Designing a minibinder for ribosome-binding factor A

The target is ribosome-binding factor A from Geminocystis.

Target sequence: MANSRRVEKVSSLIKKEISQMLISGIKDDRVGAGMVSITEVEISGDLQHARVFVSIYGTSEAKKETMEGLKACTPFVRKALGQRISLRHTPEIRFIEDSSLEKGDNLINLINRITPKEDSFFEEE

Starting binder: SKELEKLVRKKERELEKAVKKMEKNPFFSKKFKKRAKKLFREFRKALKEAKKSGDEEKLIEIAKQMEVGKHVVQNDGKILKELQKNQ

Computed backbone of the complex, before any changes:
Amino acid sequence: MANSRRVEKVSSLIKKEISQMLISGIKDDRVGAGMVSITEVEISGDLQHARVFVSIYGTSEAKKETMEGLKACTPFVRKALGQRISLRHTPEIRFIEDSSLEKGDNLINLINRITPKEDSFFEEE
Amino acid sequence: SKELEKLVRKKERELEKAVKKMEKNPFFSKKFKKRAKKLFREFRKALKEAKKSGDEEKLIEIAKQMEVGKHVVQNDGKILKELQKNQ
């Protein structure tokens, strides 16, 4: 198991390398339906599994197509990552859509203040 | 409402500024720049239609998507800046 400093370094490296691939363009046209940005990378303590969280700018249809394209290109992304980083084993990659910007409390609170409706998204547990 | 329209115009201006800044960055690919502009035009058109129809739910959705677009462009810009430092 890697220590927390190594986990943070590897997460940051993976974020930078995969982001560079996404910004420079992946050849799968579905990935280009929306615009993709990596918000966070979580890597397991054994460095074997990485969850890559992405925000997607686009229509609902473009976001869906983008996620399908990212899933399809995952083997290519993992192979390219292995060529760029110095790990004994390249981690398995999973792309996960991050909806937190759309659901952010600051934006929703502002909207609720200026359009006061009975619909509240806050439910106490 | 007038306050919701003000919010949406603010988010539109913020996204437009981010896209214009992205266009000036030579490290963004031409394909990426073209895609960002196309999406901005699509949401701007949808905004005009939602304002005309008074559809407040659509105005809210467009404001959310314009906020997402701003953060996507800005975050990718930060990443490109970090990659330049590693040369």

All structures and binding outcomes here are computed predictions, with no measured affinities behind them.

1. Q: What happens when we change the binder's glutamate 3 to arginine and valine 72 to phenylalanine? A: The pair is expected to hurt badly compared with the template, meaning the best design so far, which for now is the starting binder. In the template, Glu3 in the first helix rests against target Ile114, while Val72 in the third helix sits on the target's strands among Met35, Ser37, Ser55 and Tyr57. The new design cannot be placed reliably on the target. A ring may be too bulky for the valine's spot, though the charge reversal could also contribute.

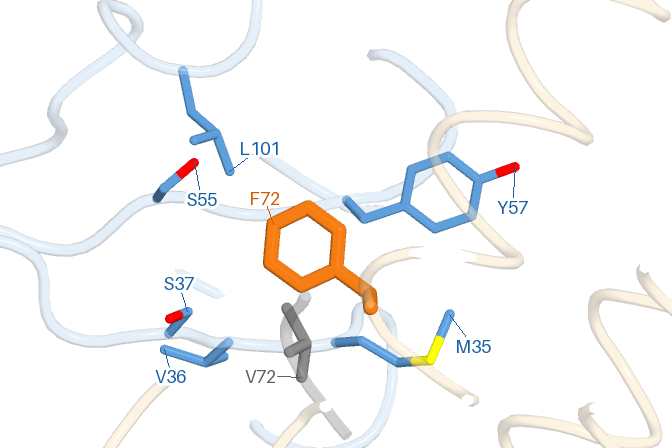
Valine 72 to phenylalanine near target Met35, Ser37, Ser55 and Tyr57, with the old side chain gray, the new one orange and target residues blue. Dashes in these pictures mark polar contacts in a single prediction; the text follows the consensus of the predictions, so the two can differ.

2. Q: How does changing glutamate 57 to lysine, in the binder's third helix, affect things? A: Predicted binding is essentially unchanged, and the template stays. Neither side chain keeps up a contact with the target, which probably explains why even a reversal of charge goes unnoticed.

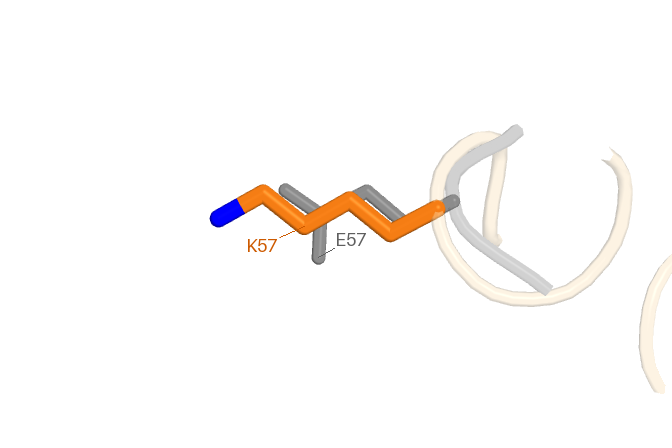
Glutamate 57 to lysine on the binder, with no target residue near enough to draw.

3. Q: And glycine 69 to phenylalanine, further along that helix? A: This swap is expected to hurt a great deal. The binder's Gly69 only grazes target Tyr57, and with phenylalanine there, no trustworthy complex emerges. Glycine has just a hydrogen for a side chain, so its likely value is in leaving room for the helix to lie close to the target.

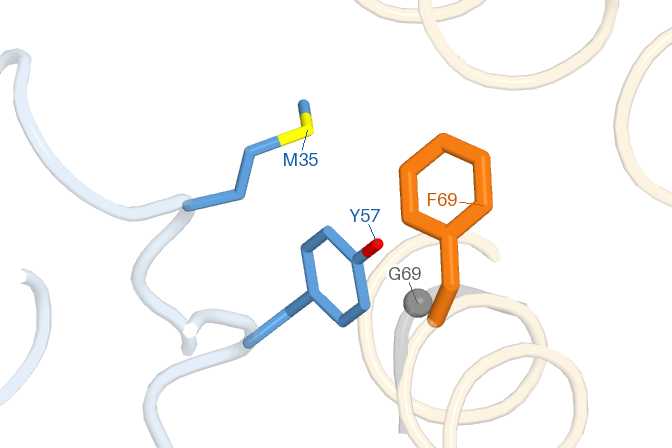
Glycine 69 to phenylalanine beside target Met35 and Tyr57.

4. Q: What comes of changing leucine 4 to glutamate, alanine 36 to leucine, leucine 39 to phenylalanine and glutamine 65 to asparagine? A: Together they are expected to hurt severely. In the template, Leu4 touches target Ile114 and Gln65 hydrogen-bonds to target Lys63 and Glu102. The second helix's Ala36 and Leu39 both lean on target Met35, with Leu39 also reaching Tyr57 and Gly58. The variant has no dependable binding arrangement to inspect. Crowding around the methionine, a charge replacing a greasy contact and a shortened hydrogen-bonding arm are all possible causes.

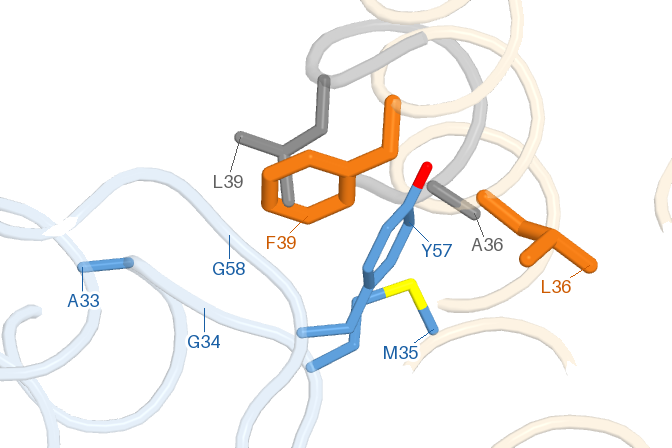
Leucine 39 to phenylalanine and alanine 36 to leucine near target Gly34, Met35, Tyr57 and Gly58.

5. Q: How about leucine 7 to phenylalanine with aspartate 76 to asparagine? A: The pair is expected to help, and this design becomes the template. Where Leu7 in the binder's first helix reached only target Ile114, Phe7 spreads over Leu107, Leu110, Ile111 and Ile114, a hydrophobic helical face that suits a broad ring. In the third helix, Asn76 still lies against target Ile23 and Ser37, but its hydrogen bond moves from Ser37 to the backbone of Val36. Shedding a charge may make that position easier to bury. The binder's Ile79 loses touch with target Ile23, and we cannot tell which swap supplies the gain.

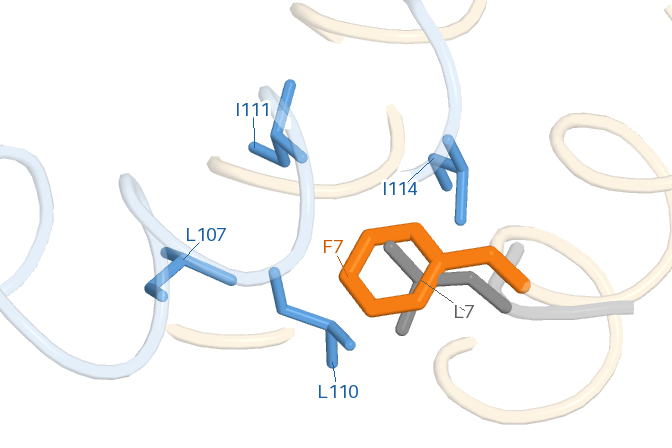
Leucine 7 to phenylalanine with target Leu107, Leu110, Ile111 and Ile114.

6. Q: What does serine 1 to leucine do at the very start of the binder? A: It is expected to hurt, and by a wide margin. Ser1 brushes target Ile114, whereas Leu1 finds no lasting partner. Far away, the binder's Leu83 loses contact with target Lys16. These small changes do not explain so large a drop.

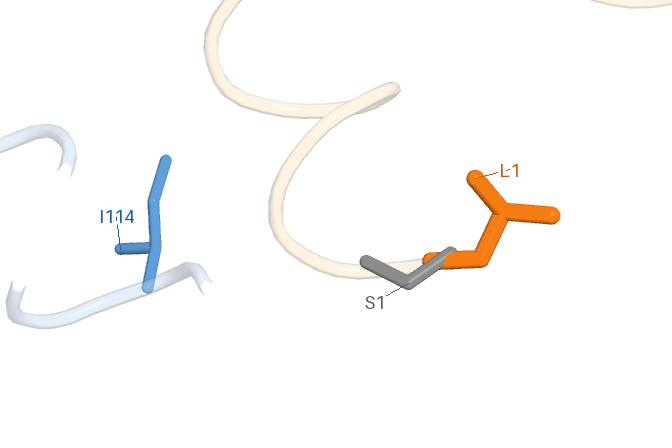
Serine 1 to leucine near target Ile114.

7. Q: Suppose we change phenylalanine 32 to leucine, leucine 39 to phenylalanine, phenylalanine 40 to methionine and valine 72 to isoleucine? A: We should expect the combination to hurt substantially. In the binder's second helix, Leu32 keeps target Met35 but loses Ile23, Phe39 loses Met35, and Met40 lacks the backbone hydrogen bond that Phe40 made to target Tyr57. Binder Leu15 also leaves that tyrosine, and binder Gln65 loses its bond to target Lys63. Ile72 adds target Ile56 and binder Asn76 gains a bond to target Ser37, but the weakened grip of the second helix plausibly outweighs these additions.

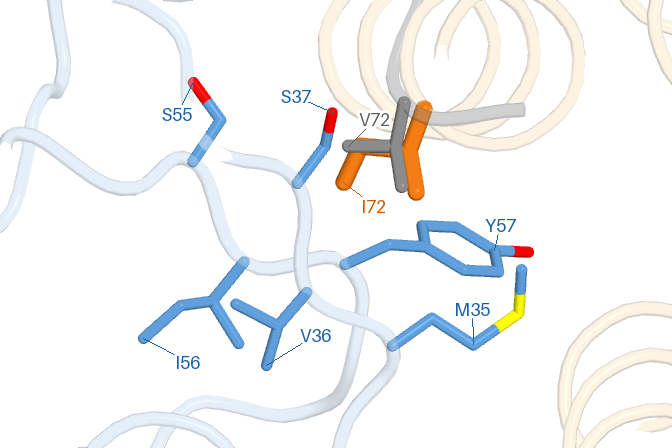
Valine 72 to isoleucine among target Met35, Ser37, Ser55, Ile56 and Tyr57.

8. Q: Where do phenylalanine 43 to glutamine and asparagine 76 to methionine leave us? A: The predicted result is a tie, so neither is kept. Phe43, in the binder's second helix, covers target Tyr57, Gly58 and Thr59, while Gln43 touches only the tyrosine and hydrogen-bonds to it. Met76 stays against target Ile23 and Ser37 but gives up the bond to Val36. The binder's Gln65 loses its bonds to target Lys63 and Glu102, and binder Val68 slips off target Tyr57. Either these contacts are dispensable or the new side chains compensate.

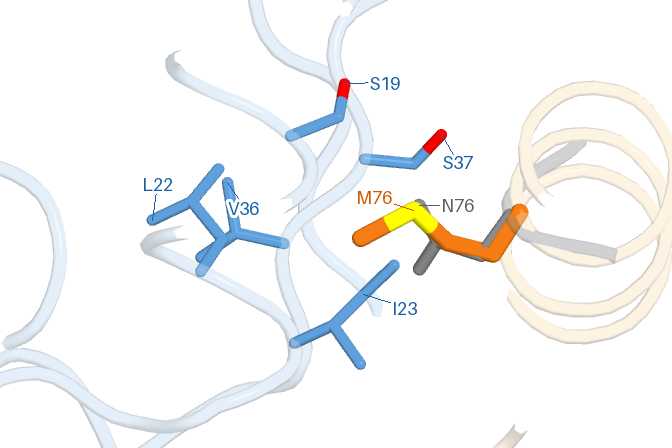
Asparagine 76 to methionine near target Ile23, Val36 and Ser37.

9. Q: What is the effect of lysine 38 to arginine in the binder's second helix? A: This swap is expected to help, and it joins the template. Lys38 has no regular partner on the target, but Arg38 hydrogen-bonds to the backbone of target Gly32 and Ala33. The charge is the same, so the benefit probably comes from arginine's reach and its fan of hydrogen-bond donors, which suit backbone carbonyls. The gain comes even though binder Phe40 loses its backbone bond to target Tyr57.

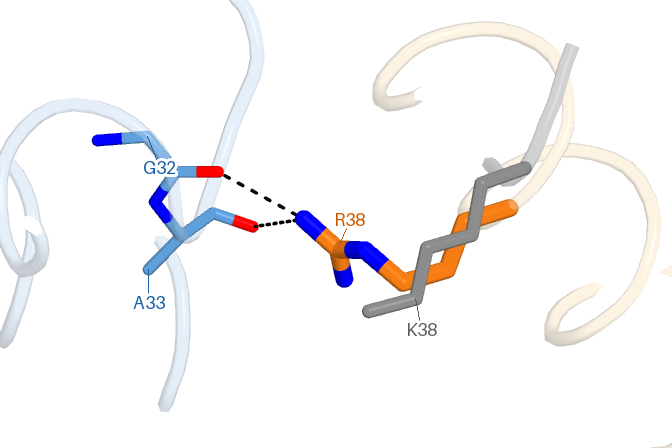
Lysine 38 to arginine beside target Gly32 and Ala33.

10. Q: What follows from phenylalanine 43 to methionine plus leucine 83 to asparagine? A: These are expected to hurt. Met43 holds on to target Tyr57 but not Gly58 or Thr59. Near the end of the binder's third helix, Leu83 lies against target Gln20, whereas the polar Asn83 meets Lys16 instead. Glutamine at 43 gave up the same neighbours in a design that tied, so suspicion leans toward the lost leucine, although neither swap is tested alone.

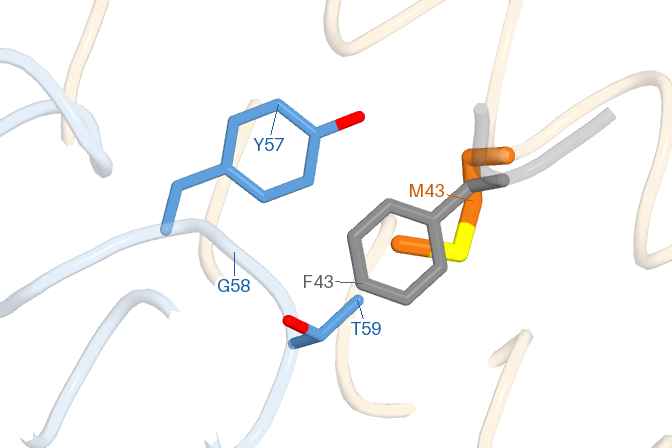
Phenylalanine 43 to methionine with target Tyr57, Gly58 and Thr59.

11. Q: How does the binder respond to leucine 4 to glutamine, phenylalanine 7 to glycine, leucine 39 to phenylalanine and valine 68 to alanine? A: The set is expected to hurt heavily. Gln4 loses a faint contact with target Ile114, and Gly7 merely skims Leu110 on the face the ring had covered. Ala68 gives up target Tyr57 and Glu102 for glancing contacts with Ser55 and Leu101. Phe39 newly reaches target Ala33, Gly58, Thr59 and Ala62, but loses Met35 and the backbone bond to Tyr57. The whole binder shifts, and its Ser29 and Phe32 come away from target Ile23, although its Ile79 regains that residue. A wider footprint at one position apparently cannot make up for hydrophobic contact lost elsewhere.

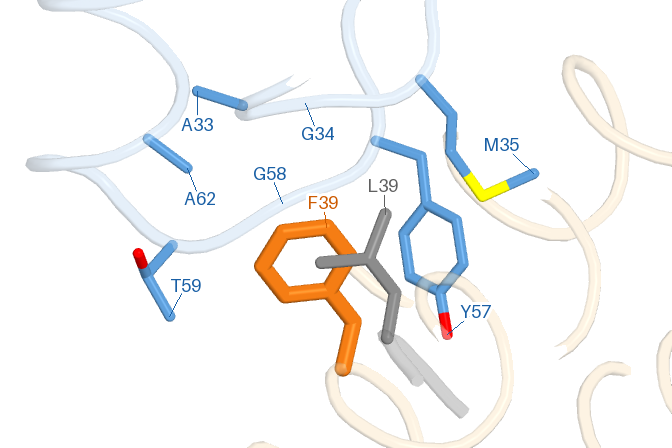
Leucine 39 to phenylalanine among target Ala33, Gly34, Met35, Tyr57, Gly58, Thr59 and Ala62.

12. Q: What about leucine 39 to threonine together with valine 72 to phenylalanine? A: Again the swaps are expected to hurt sharply. The template's Leu39 sits against target Gly34, Met35 and Tyr57, and its Val72 against Met35, Val36, Ser37 and Ser55. With both replaced, the binder's placement becomes too uncertain to read. This also happened in the other design with Phe72, which points to a size limit there, though the shorter, more polar threonine may do its own damage.

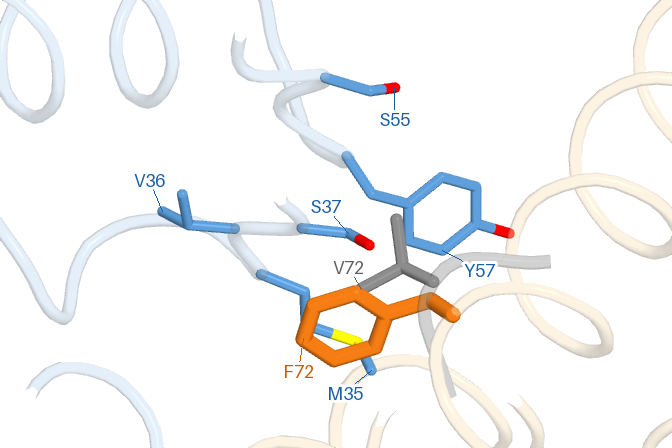
Valine 72 to phenylalanine with target Met35, Val36, Ser37, Ser55 and Tyr57.

13. Q: How does lysine 64 to glutamate fare in the binder's third helix? A: On its own, it is expected to hurt greatly. Lys64 lies across target Leu107 and Ile111, while the shorter Glu64 keeps only Leu107. Lysine's long carbon chain probably serves as a hydrophobic contact, and a negative charge may be unwelcome near target Glu102. The binder's Glu61 moves away from that same glutamate, but any relief from repulsion is evidently too small to compensate.

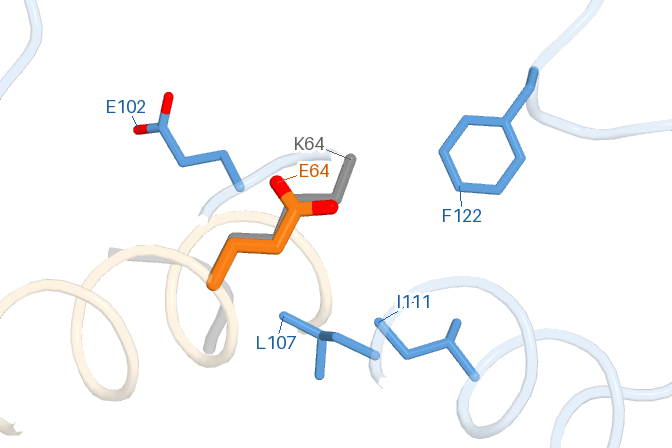
Lysine 64 to glutamate near target Glu102, Leu107 and Ile111.

14. Q: What if we combine serine 29 to proline, phenylalanine 43 to glycine, glutamate 57 to lysine and valine 72 to isoleucine? A: This group is expected to help, and all four swaps enter the template. In a binder loop, Pro29 trades serine's hydrogen bond to the backbone of target Ile23 for a nonpolar contact with that residue. Gly43 hardly reaches target Tyr57, and Lys57 remains clear of the target. Ile72 keeps the valine's partners and adds target Ile56 and Tyr57, suggesting that a little extra bulk fits. Binder Gln65 also settles against the tyrosine, and binder Glu61 moves away from target Glu102. On the other side of the ledger, binder Phe28 leaves target Ile23 and binder Arg38 loses its bond to target Ala33. No single swap can claim the gain, particularly as Ile72 also appeared in the much poorer design 7.

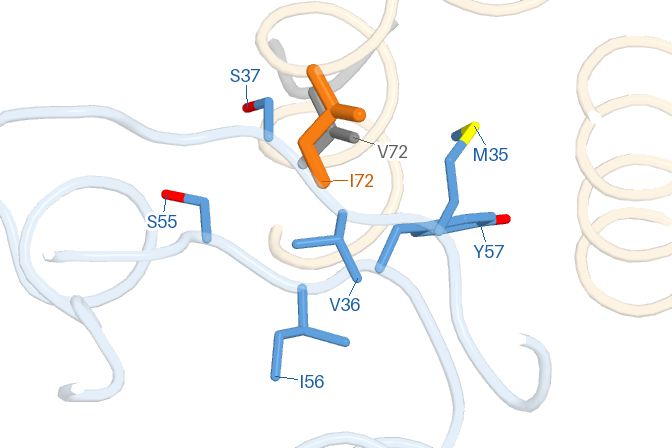
Valine 72 to isoleucine with target Met35, Val36, Ser37, Ser55, Ile56 and Tyr57.

15. Q: What happens if we change phenylalanine 7 to leucine, its original identity? A: No real difference is predicted, and Phe7 stays. Leu7 keeps target Leu110 and Ile114 while losing Leu107 and Ile111. The binder's Gln65 switches a hydrogen bond from target Lys63 to the backbone of Gly58. A medium hydrophobic side chain seems sufficient in this template, which cautions against crediting the ring alone for design 5.

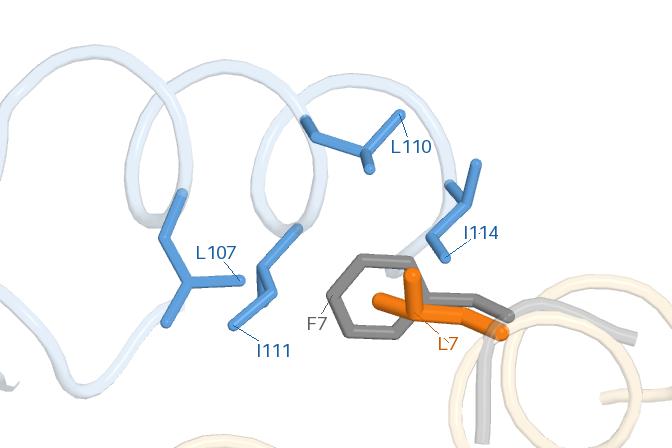
Phenylalanine 7 to leucine beside target Leu107, Leu110, Ile111 and Ile114.

16. Q: And phenylalanine 7 to tyrosine, paired with leucine 83 to isoleucine? A: The pair is expected neither to help nor to hurt, so the template stands. Tyr7 leaves the target's hydrophobic face and only brushes Asp105, perhaps because its hydroxyl prefers polar surroundings. Ile83 keeps target Gln20 but loses Lys16. Binder Ile60 and Lys64 also lose target Thr115 and Ile111, respectively. The contacts do not explain why these losses cost so little.

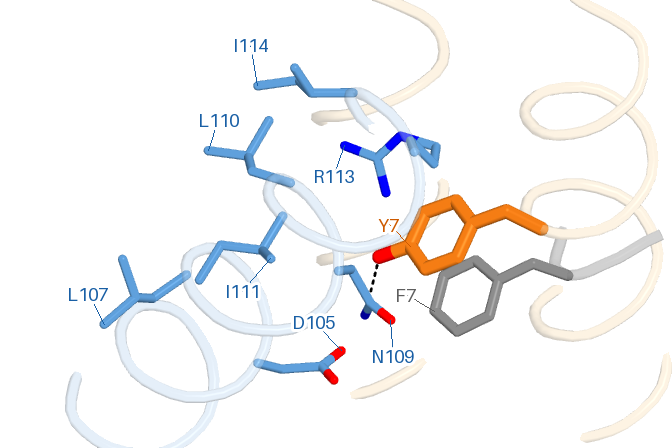
Phenylalanine 7 to tyrosine near target Asp105, Leu107, Leu110, Ile111 and Ile114.

17. Q: What does isoleucine 60 to valine do in the binder's third helix? A: Predicted binding holds level, and the swap is not adopted. Valine, one carbon smaller, still meets target Ile111 but no longer reaches Thr115. That outer contact appears to contribute little.

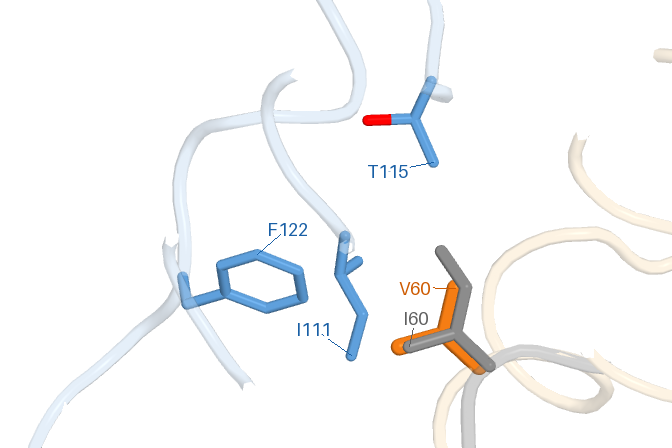
Isoleucine 60 to valine with target Ile111 and Thr115.

18. Q: How do proline 29 to glutamate and isoleucine 79 to glutamate play out? A: They are expected to hurt considerably. The binder's Pro29 rests on target Ile23, while Glu29 touches Ser24 instead. In the third helix, Glu79 keeps isoleucine's contact with target Ser19 and adds Ile23. Putting a charge against that hydrophobic side chain may be costly, as may losing proline's stiffening of the loop, and the two effects cannot be separated here.

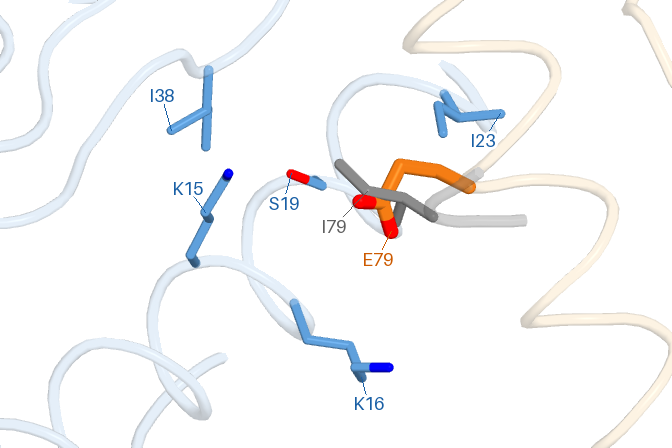
Isoleucine 79 to glutamate near target Lys15, Lys16, Ser19 and Ile23.

The best overall is design 14, which is predicted to bind far better than the starting binder and has a confidently modelled interface. It carries leucine 7 to phenylalanine, serine 29 to proline, lysine 38 to arginine, phenylalanine 43 to glycine, glutamate 57 to lysine, valine 72 to isoleucine and aspartate 76 to asparagine.

Final binder: SKELEKFVRKKERELEKAVKKMEKNPFFPKKFKKRAKRLFREGRKALKEAKKSGDEKKLIEIAKQMEVGKHIVQNNGKILKELQKNQ

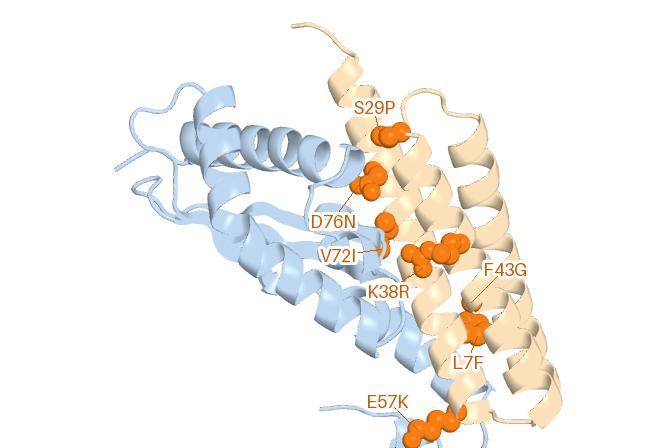
The whole final complex, with the target pale blue, the binder pale orange and side chains that differ from the start as orange spheres.

So what does this target want? On its strands, around Met35, Ser37 and Tyr57, the predictions favor closely fitted side chains: leucine at binder position 39, valine or isoleucine at 72 and glycine at 69. Polar binder residues line this patch, with Asn75 and Asn76 bonding to the backbone of target Ile38 and Val36, and Arg35 to that of Gly32. Arginine is also favored over lysine at binder position 38, though its bonds are not among the final model's main contacts.

On the target helix bearing Leu107, Ile111 and Ile114, the predictions favor lysine over glutamate at binder position 64, and accept phenylalanine or leucine at 7 and isoleucine or valine at 60. Along the target helix running through Ser19, Gln20 and Ile23, they favor nonpolar cover from the binder's Pro29, Phe32, Ile79, Leu80 and Leu83. Binder position 43 can do without its ring, and 57 accepts either charge.

The clearest things to avoid, each predicted to be harmful by itself, are phenylalanine at binder position 69, glutamate at 64 and, for unclear reasons, leucine at 1. The predictions also argue against phenylalanine at 39 or 72 and against glutamates at 29 and 79, although those swaps appear only in combination.